User: How does a minibinder grip a site where exposed hydrophobic loop residues sit beside charged and polar side chains? The target is a SUF system NifU family Fe-S cluster assembly protein from Chloroflexota.

Target sequence: MARDDLDELFGDDLILDHRRHPRNPEVIDGAAVKADGANPFCGDEVHLQLAIDEQGRVSDTGFQGVGCAINQASGSMLSEAVKGKTIEEIHDLRKLFDGLMQGRPPSEEEAADLGDLAAMTAVLAFPIRIKCALLPWATLEDGIAESRK

Starting binder: MKLSDKELKIIMMVLDAADHLRNVGTELTEEIIEELILEAEEVPDYGAFDVVKEIVLKPILSGENLYEVGERILDEAEASEEMRRKFEIYWRI

Predicted starting complex, target first:
Amino acid sequence: MARDDLDELFGDDLILDHRRHPRNPEVIDGAAVKADGANPFCGDEVHLQLAIDEQGRVSDTGFQGVGCAINQASGSMLSEAVKGKTIEEIHDLRKLFDGLMQGRPPSEEEAADLGDLAAMTAVLAFPIRIKCALLPWATLEDGIAESRK
Amino acid sequence: MKLSDKELKIIMMVLDAADHLRNVGTELTEEIIEELILEAEEVPDYGAFDVVKEIVLKPILSGENLYEVGERILDEAEASEEMRRKFEIYWRI
Repeated sequence: MARDDLDELFGDDLILDHRRHPRNPEVIDGAAVKADGANPFCGDEVHLQLAIDEQGRVSDTGFQGVGCAINQASGSMLSEAVKGKTIEEIHDLRKLFDGLMQGRPPSEEEAADLGDLAAMTAVLAFPIRIKCALLPWATLEDGIAESRK
Repeated sequence: MKLSDKELKIIMMVLDAADHLRNVGTELTEEIIEELILEAEEVPDYGAFDVVKEIVLKPILSGENLYEVGERILDEAEASEEMRRKFEIYWRI
């Protein structure tokens, strides 16, 4: 099976799948991190909750999104990608995702760490839409910062 | 001269997208800037296209710092404090 065939199949299907079947849609009450954000120029909204276990790792997530398909898919992908990670590992993943959105191709190891998020390279063709992909991560960063106060 | 909130929104989105393209090494051209403006419109509005292009084209092509261009445009338009806060929030995403 050619590598390009697999990439094409999963990339397009993954964004549509996350849009149609959002992961972790239920609100987590009493979450250690609660993050809410909005794109001020459109109607995109992101609502994220992270439960943190005794080892400092994300044990559960909640994501509720409003807006364009890219925003909703990105938040859904984020909610899966951060499970099992510490806050430091989330920061590292955010840097990797930022690089992806800057056009930096991931190594095989980085692609495995990104998981479904690697499909967001399709958004690079639409520079205005890159903010849609980034909003969930900016929202999470703010929520993490607020939780440390 | 006064700019509508819609025109300011499109201007700010185009400046940000142009800054992104510049950062990833894309050589910006008039054609690319026109495409950004069209992409940023939620509803086609050919009047807004001409106004936005007239304002953003030269600063983008001349290589100015685009966040500072955005602040200058907001100042010259006498934009509301709400619009200024929206620009700052948007740029930071």

Expert: It has to cover the nonpolar surface while leaving polar groups a partner or access to water. All structures and outcomes here are computed, not measured. Each mutant carries substitutions in the binder and is compared with the parent, the best design so far.

User: Binder F87 grazes target F41, and W91 has a backbone hydrogen bond to target K131. Before I order F87M with W91F, does the pair hurt binding?

Expert: No, it is predicted to be essentially neutral, so the parent stays. Both contacts persist, plausibly because neither needs the original side chain.

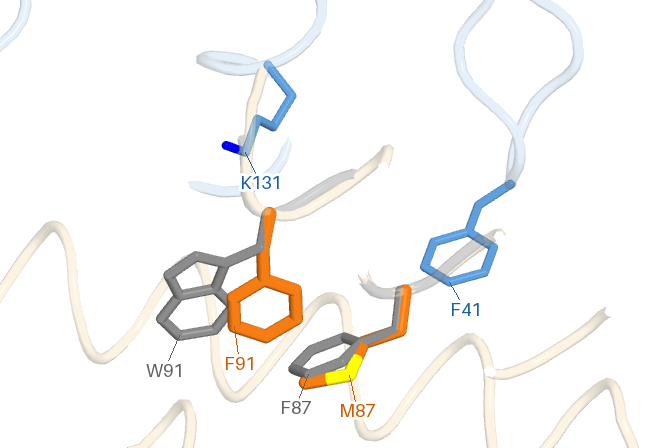
F87M and W91F near target F41 and K131, with old side chains gray, new ones orange and target residues blue. In every panel, a dashed line is a polar contact in that particular model; a bond that most other predictions lack is treated as absent in the text.

User: Binder E39 lies against target F126 and I128, hydrogen bonding to the latter's backbone, while Y90 covers target N39, P40, F41 and K131. Is E39K with Y90H predicted to bind better?

Expert: No, predicted comparable, and neither is kept. K39 retains only I128, while H90 retains P40, F41 and a backbone hydrogen bond to K131. Binder D16 now rests against K131, perhaps offsetting the losses.

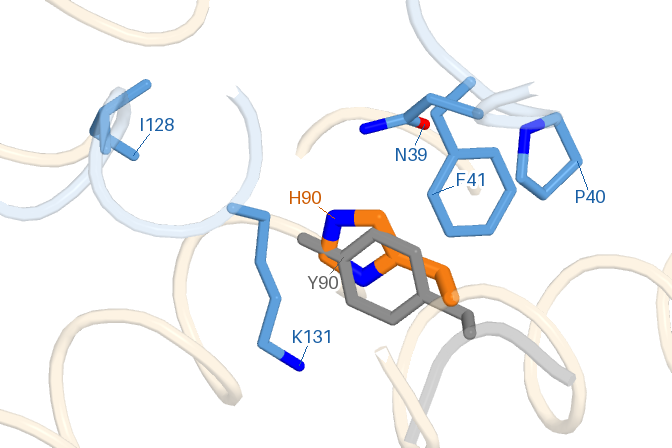
Y90H with target N39, P40, F41, I128 and K131.

User: Binder M83 touches target F41. Can you tell me whether M83I, with E39F at the hydrogen-bonding glutamate, damages the interface?

Expert: Yes, predicted binding suffers. F39 reaches target M1, L6, F126 and I128 but lacks the hydrogen bond, I83 has no steady contact, and binder A40 loses I128. Either substitution could be responsible.

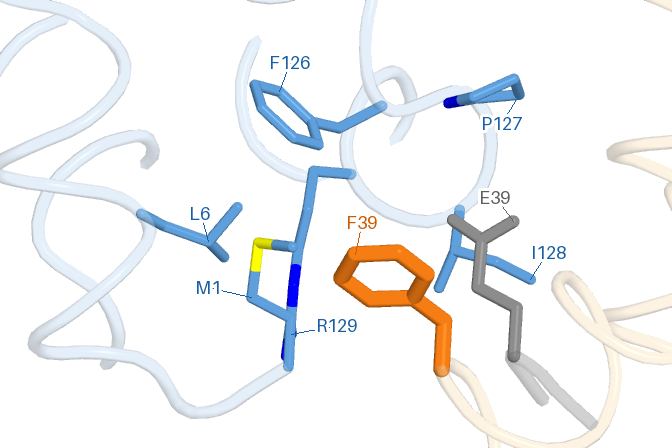
E39F among target M1, L6 and F126 to R129.

User: True or false: with Y90Q replacing the ring spanning target N39 to F41 and K131, the mutant binds less well than the parent.

Expert: False; it is predicted to bind about as well, and the parent stays. Q90 keeps F41 and the backbone bond to K131, and binder D16 again settles against K131. The ring seems dispensable.

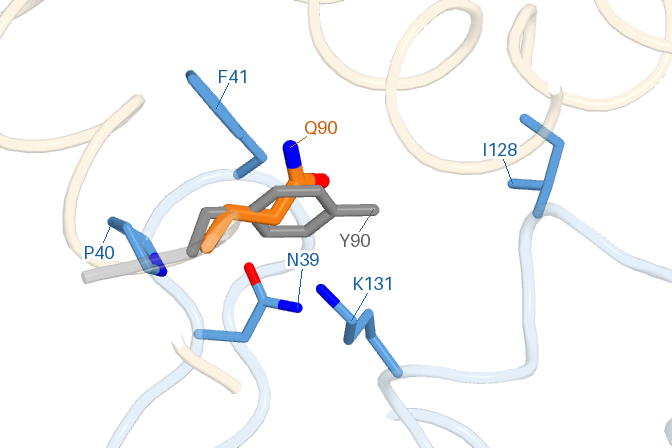
Y90Q with target N39, P40, F41, I128 and K131.

User: Binder D16 forms a salt bridge with target K131. Before D16S goes on my order sheet, does it hurt binding?

Expert: No, it is predicted to help, and this mutant becomes the parent. S16 only brushes K131. Possibly the bridge does not repay the cost of stripping water from aspartate, though the contacts alone don't explain the gain.

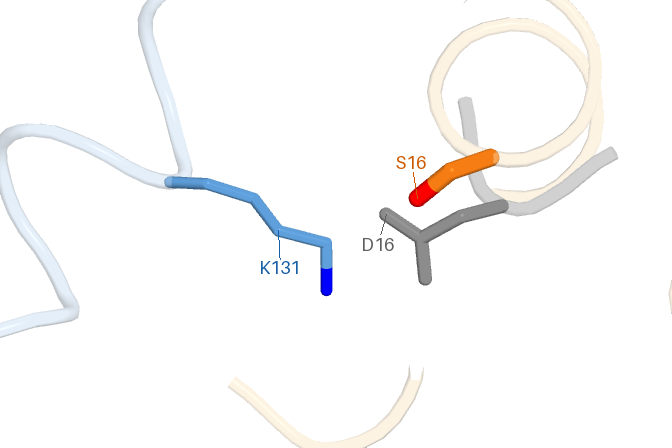
D16S beside target K131.

User: Binder V24 touches target Q102, and E39 holds target F126 and I128. Is V24H with E39K the better binder?

Expert: No, predicted far worse. H24 still meets Q102, but K39 hardly reaches I128. The earlier tolerance of E39K casts suspicion on histidine, though both the parent and the accompanying substitution differ.

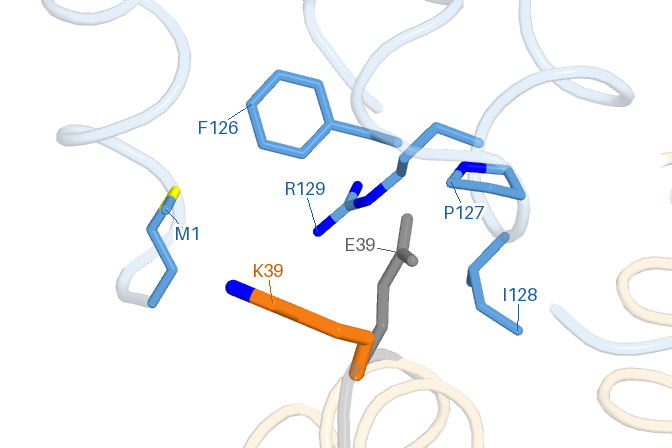
E39K with target M1 and F126 to R129.

User: Binder A17 sits against target P127 and I128. Would A17G damage the interface?

Expert: No, binding is expected to hold, though the parent keeps alanine. Glycine scarcely touches either residue, but binder H20 gains P127 and binder L36 gains I128, which may compensate.

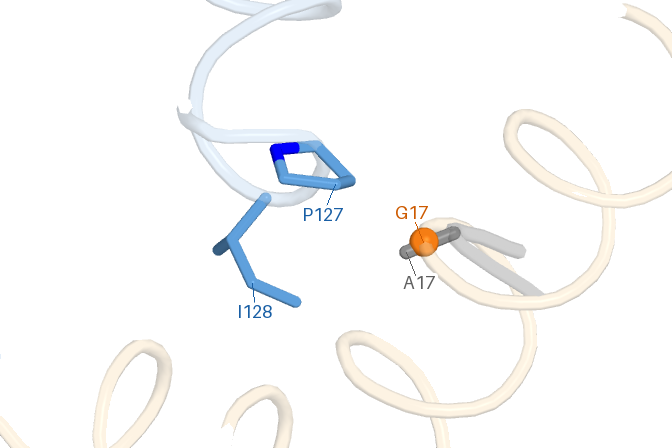
A17G beside target P127 and I128.

User: Binder M13 contacts target F41 and I128, and K86 contacts target P40 and F41. True or false: M13W with K86Y weakens binding.

Expert: True, predicted binding is far weaker. W13 trades I128 for target C42, Y86 keeps both contacts, and binder Y90 loses P40. Two added aromatics may crowd this loop.

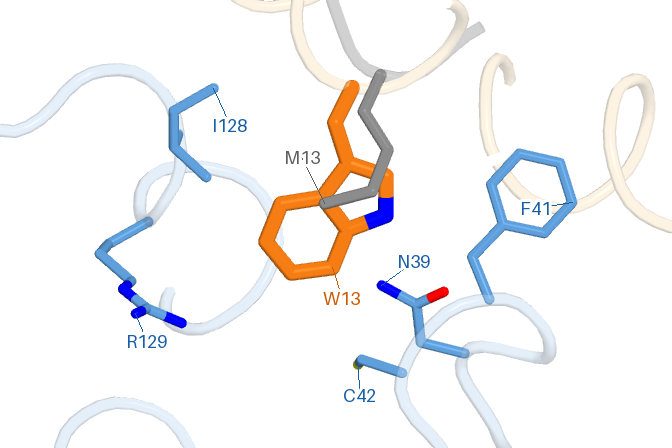
M13W with target N39, F41, C42, I128 and R129.

User: Before I order M83D, does replacing that methionine against target F41 hurt binding?

Expert: No, the prediction is essentially neutral, and the parent is unchanged. D83 makes no lasting target contact, suggesting that this position contributes little.

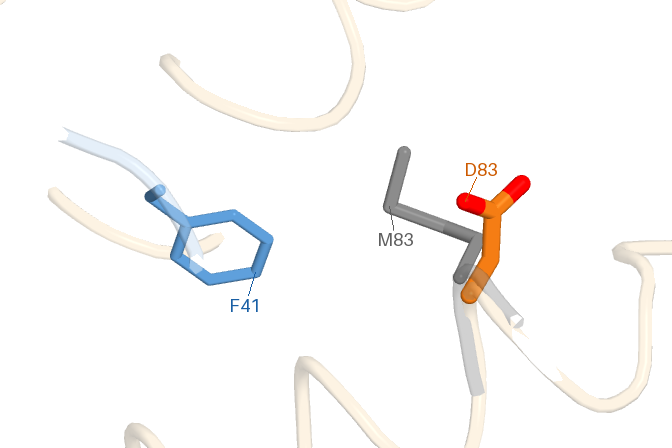
M83D near target F41.

User: Binder K9 leans on target F41 and hydrogen bonds to its backbone, while V24 meets target Q102. Is K9M with V24S predicted to bind better?

Expert: Yes, predicted better, and both join D16S in the parent. M9 keeps the F41 contact without the bond, S24 adds a backbone hydrogen bond to its Q102 contact, and binder V43 reaches target C42. Methionine may suit the aromatic ring and serine the polar edge, but neither can be credited alone.

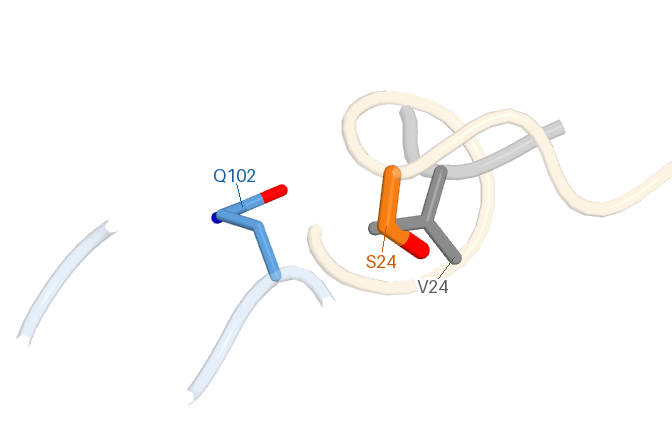
V24S beside target Q102.

User: Binder L36 rests on target P127, next to E39's hold on target F126 and I128. Can you tell me whether L36K with E39Y damages the interface?

Expert: Yes, binding is predicted to suffer. K36 only skims P127, Y39 has no steady partner, and binder A40 and V43 lose their target contacts. This helix seems to loosen from the target.

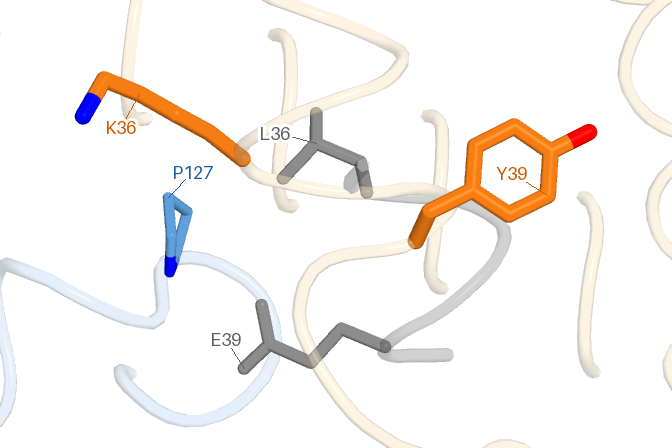
L36K and E39Y near target P127, with the old binder laid onto the new pose.

User: Binder S24 bonds to target Q102, and L36 covers target P127. True or false: S24D with L36Q binds less well than the parent.

Expert: True, far less well in the prediction. D24 barely reaches Q102. Q36 touches P127 and target I128, but binder E39 loses its hydrogen bond and target F126, and binder A40 loses I128. Added charge or polarity may unsettle either spot.

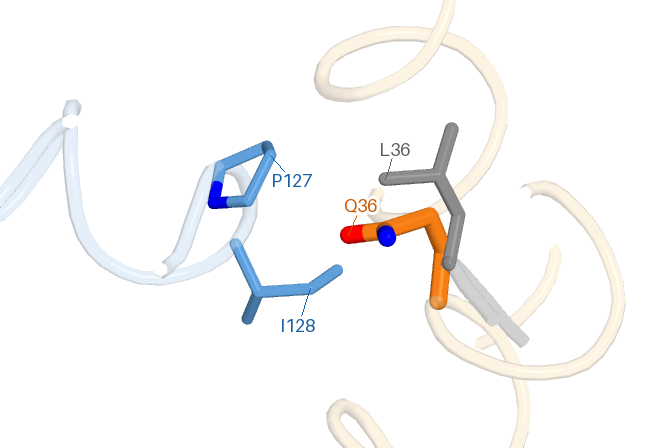
L36Q with target P127 and I128.

User: Binder A17 nestles against target P127 and I128, where E39 also bonds. Before I order A17M with E39Y, does the pair hurt binding?

Expert: Yes, predicted binding suffers greatly. Both new residues touch only I128, which binder M13 and A40 lose, and binder L36 leaves P127. The extra bulk probably displaces its neighbors.

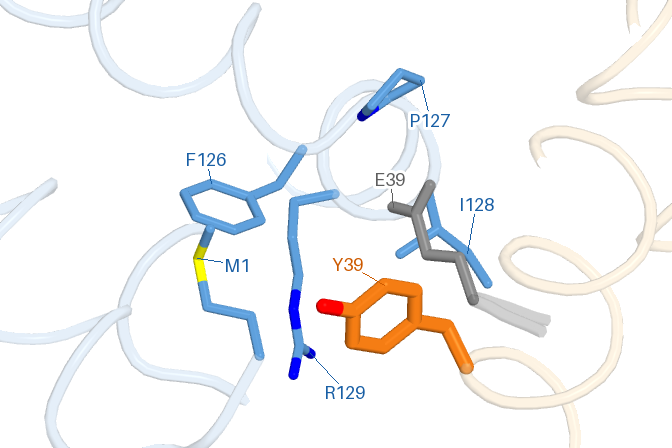
E39Y with target M1 and F126 to R129.

User: Is M13W alone, replacing the methionine between target F41 and I128, predicted to be better?

Expert: No, predicted worse. W13 touches both, but binder V43 loses target C42. A rigid indole may fit less well than flexible methionine, consistent with the earlier mutant containing M13W.

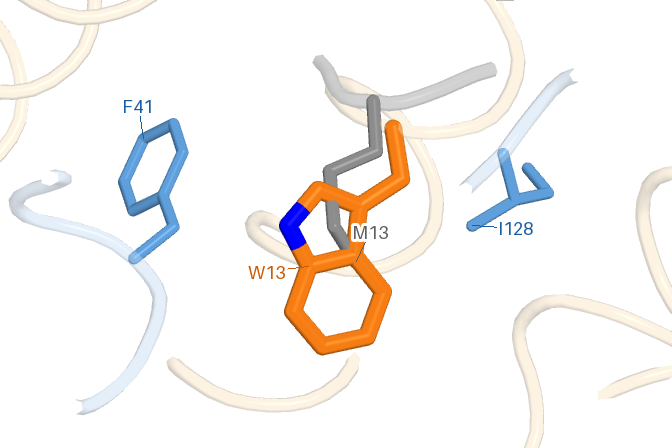
M13W with target F41 and I128.

User: Would L36W, at the leucine resting on target P127, damage the interface?

Expert: Yes, modelled binding falls sharply. W36 touches target P127 and I128, yet binder A17 loses I128, E39 loses its hydrogen bond, and S24 no longer lies against target Q102. The large ring likely disturbs the surrounding fit.

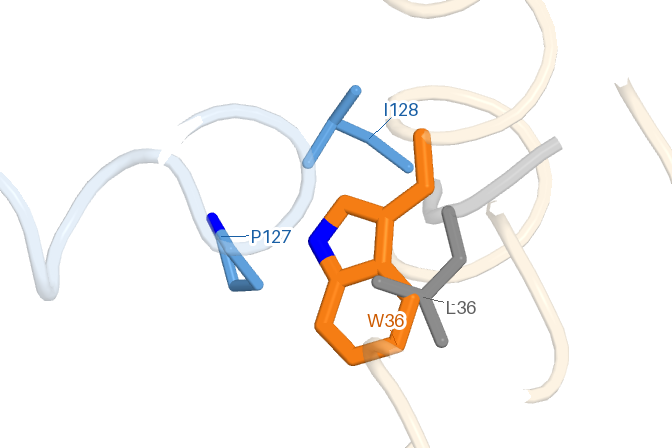
L36W with target P127 and I128.

User: Binder E39 and A40 both contact target I128, and E39 also meets target F126. True or false: E39S with A40G weakens binding.

Expert: True, it is predicted to bind less well. S39 keeps I128 but loses F126 and the hydrogen bond, G40 only grazes I128, and binder V43 loses target C42. Shrinking both residues may leave this patch poorly covered.

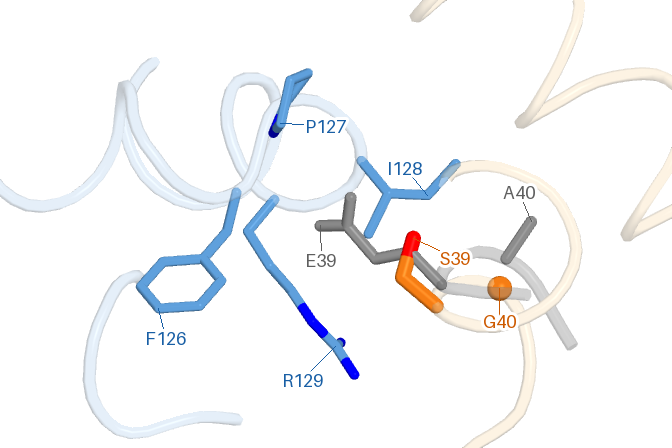
E39S and A40G with target F126 to R129.

User: Which design comes out best overall?

Expert: The one carrying K9M, D16S and V24S, which is predicted to bind far better than the start, with a confidently modelled interface.

Final binder: MKLSDKELMIIMMVLSAADHLRNSGTELTEEIIEELILEAEEVPDYGAFDVVKEIVLKPILSGENLYEVGERILDEAEASEEMRRKFEIYWRI

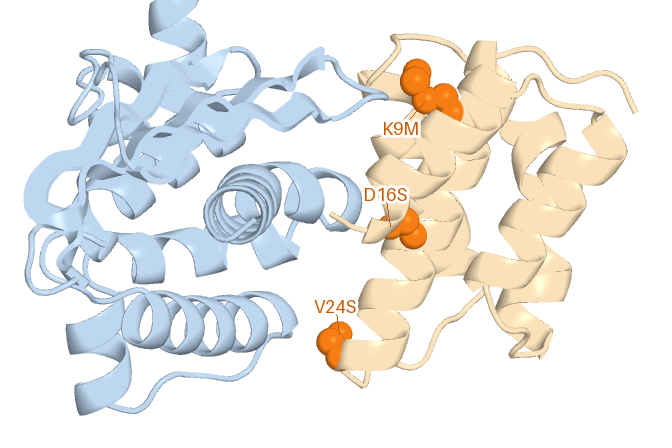
The final complex, with the target pale blue, the binder pale orange, and the K9M, D16S and V24S side chains as orange spheres.

User: What does this target want from a binder?

Expert: The predictions favor closely fitting nonpolar side chains over two patches. Binder M9, M12 and M13 cover target F41, while binder A17, L21, L36 and A40 surround target P127 and I128. Glutamate at binder position 39 adds a bond to the target backbone and is the safest choice, although it is never replaced alone.

They also favor serine over aspartate at binder position 16, near target K131, and, together with M9, serine at 24, facing target Q102. Binder positions 83, 87, 90 and 91 tolerate some change. The clearest thing to avoid is tryptophan at 13 or 36. Paired substitutions also warn, less directly, against polar residues at 36, aromatics at 39, bulk at 17, and histidine or aspartate at 24.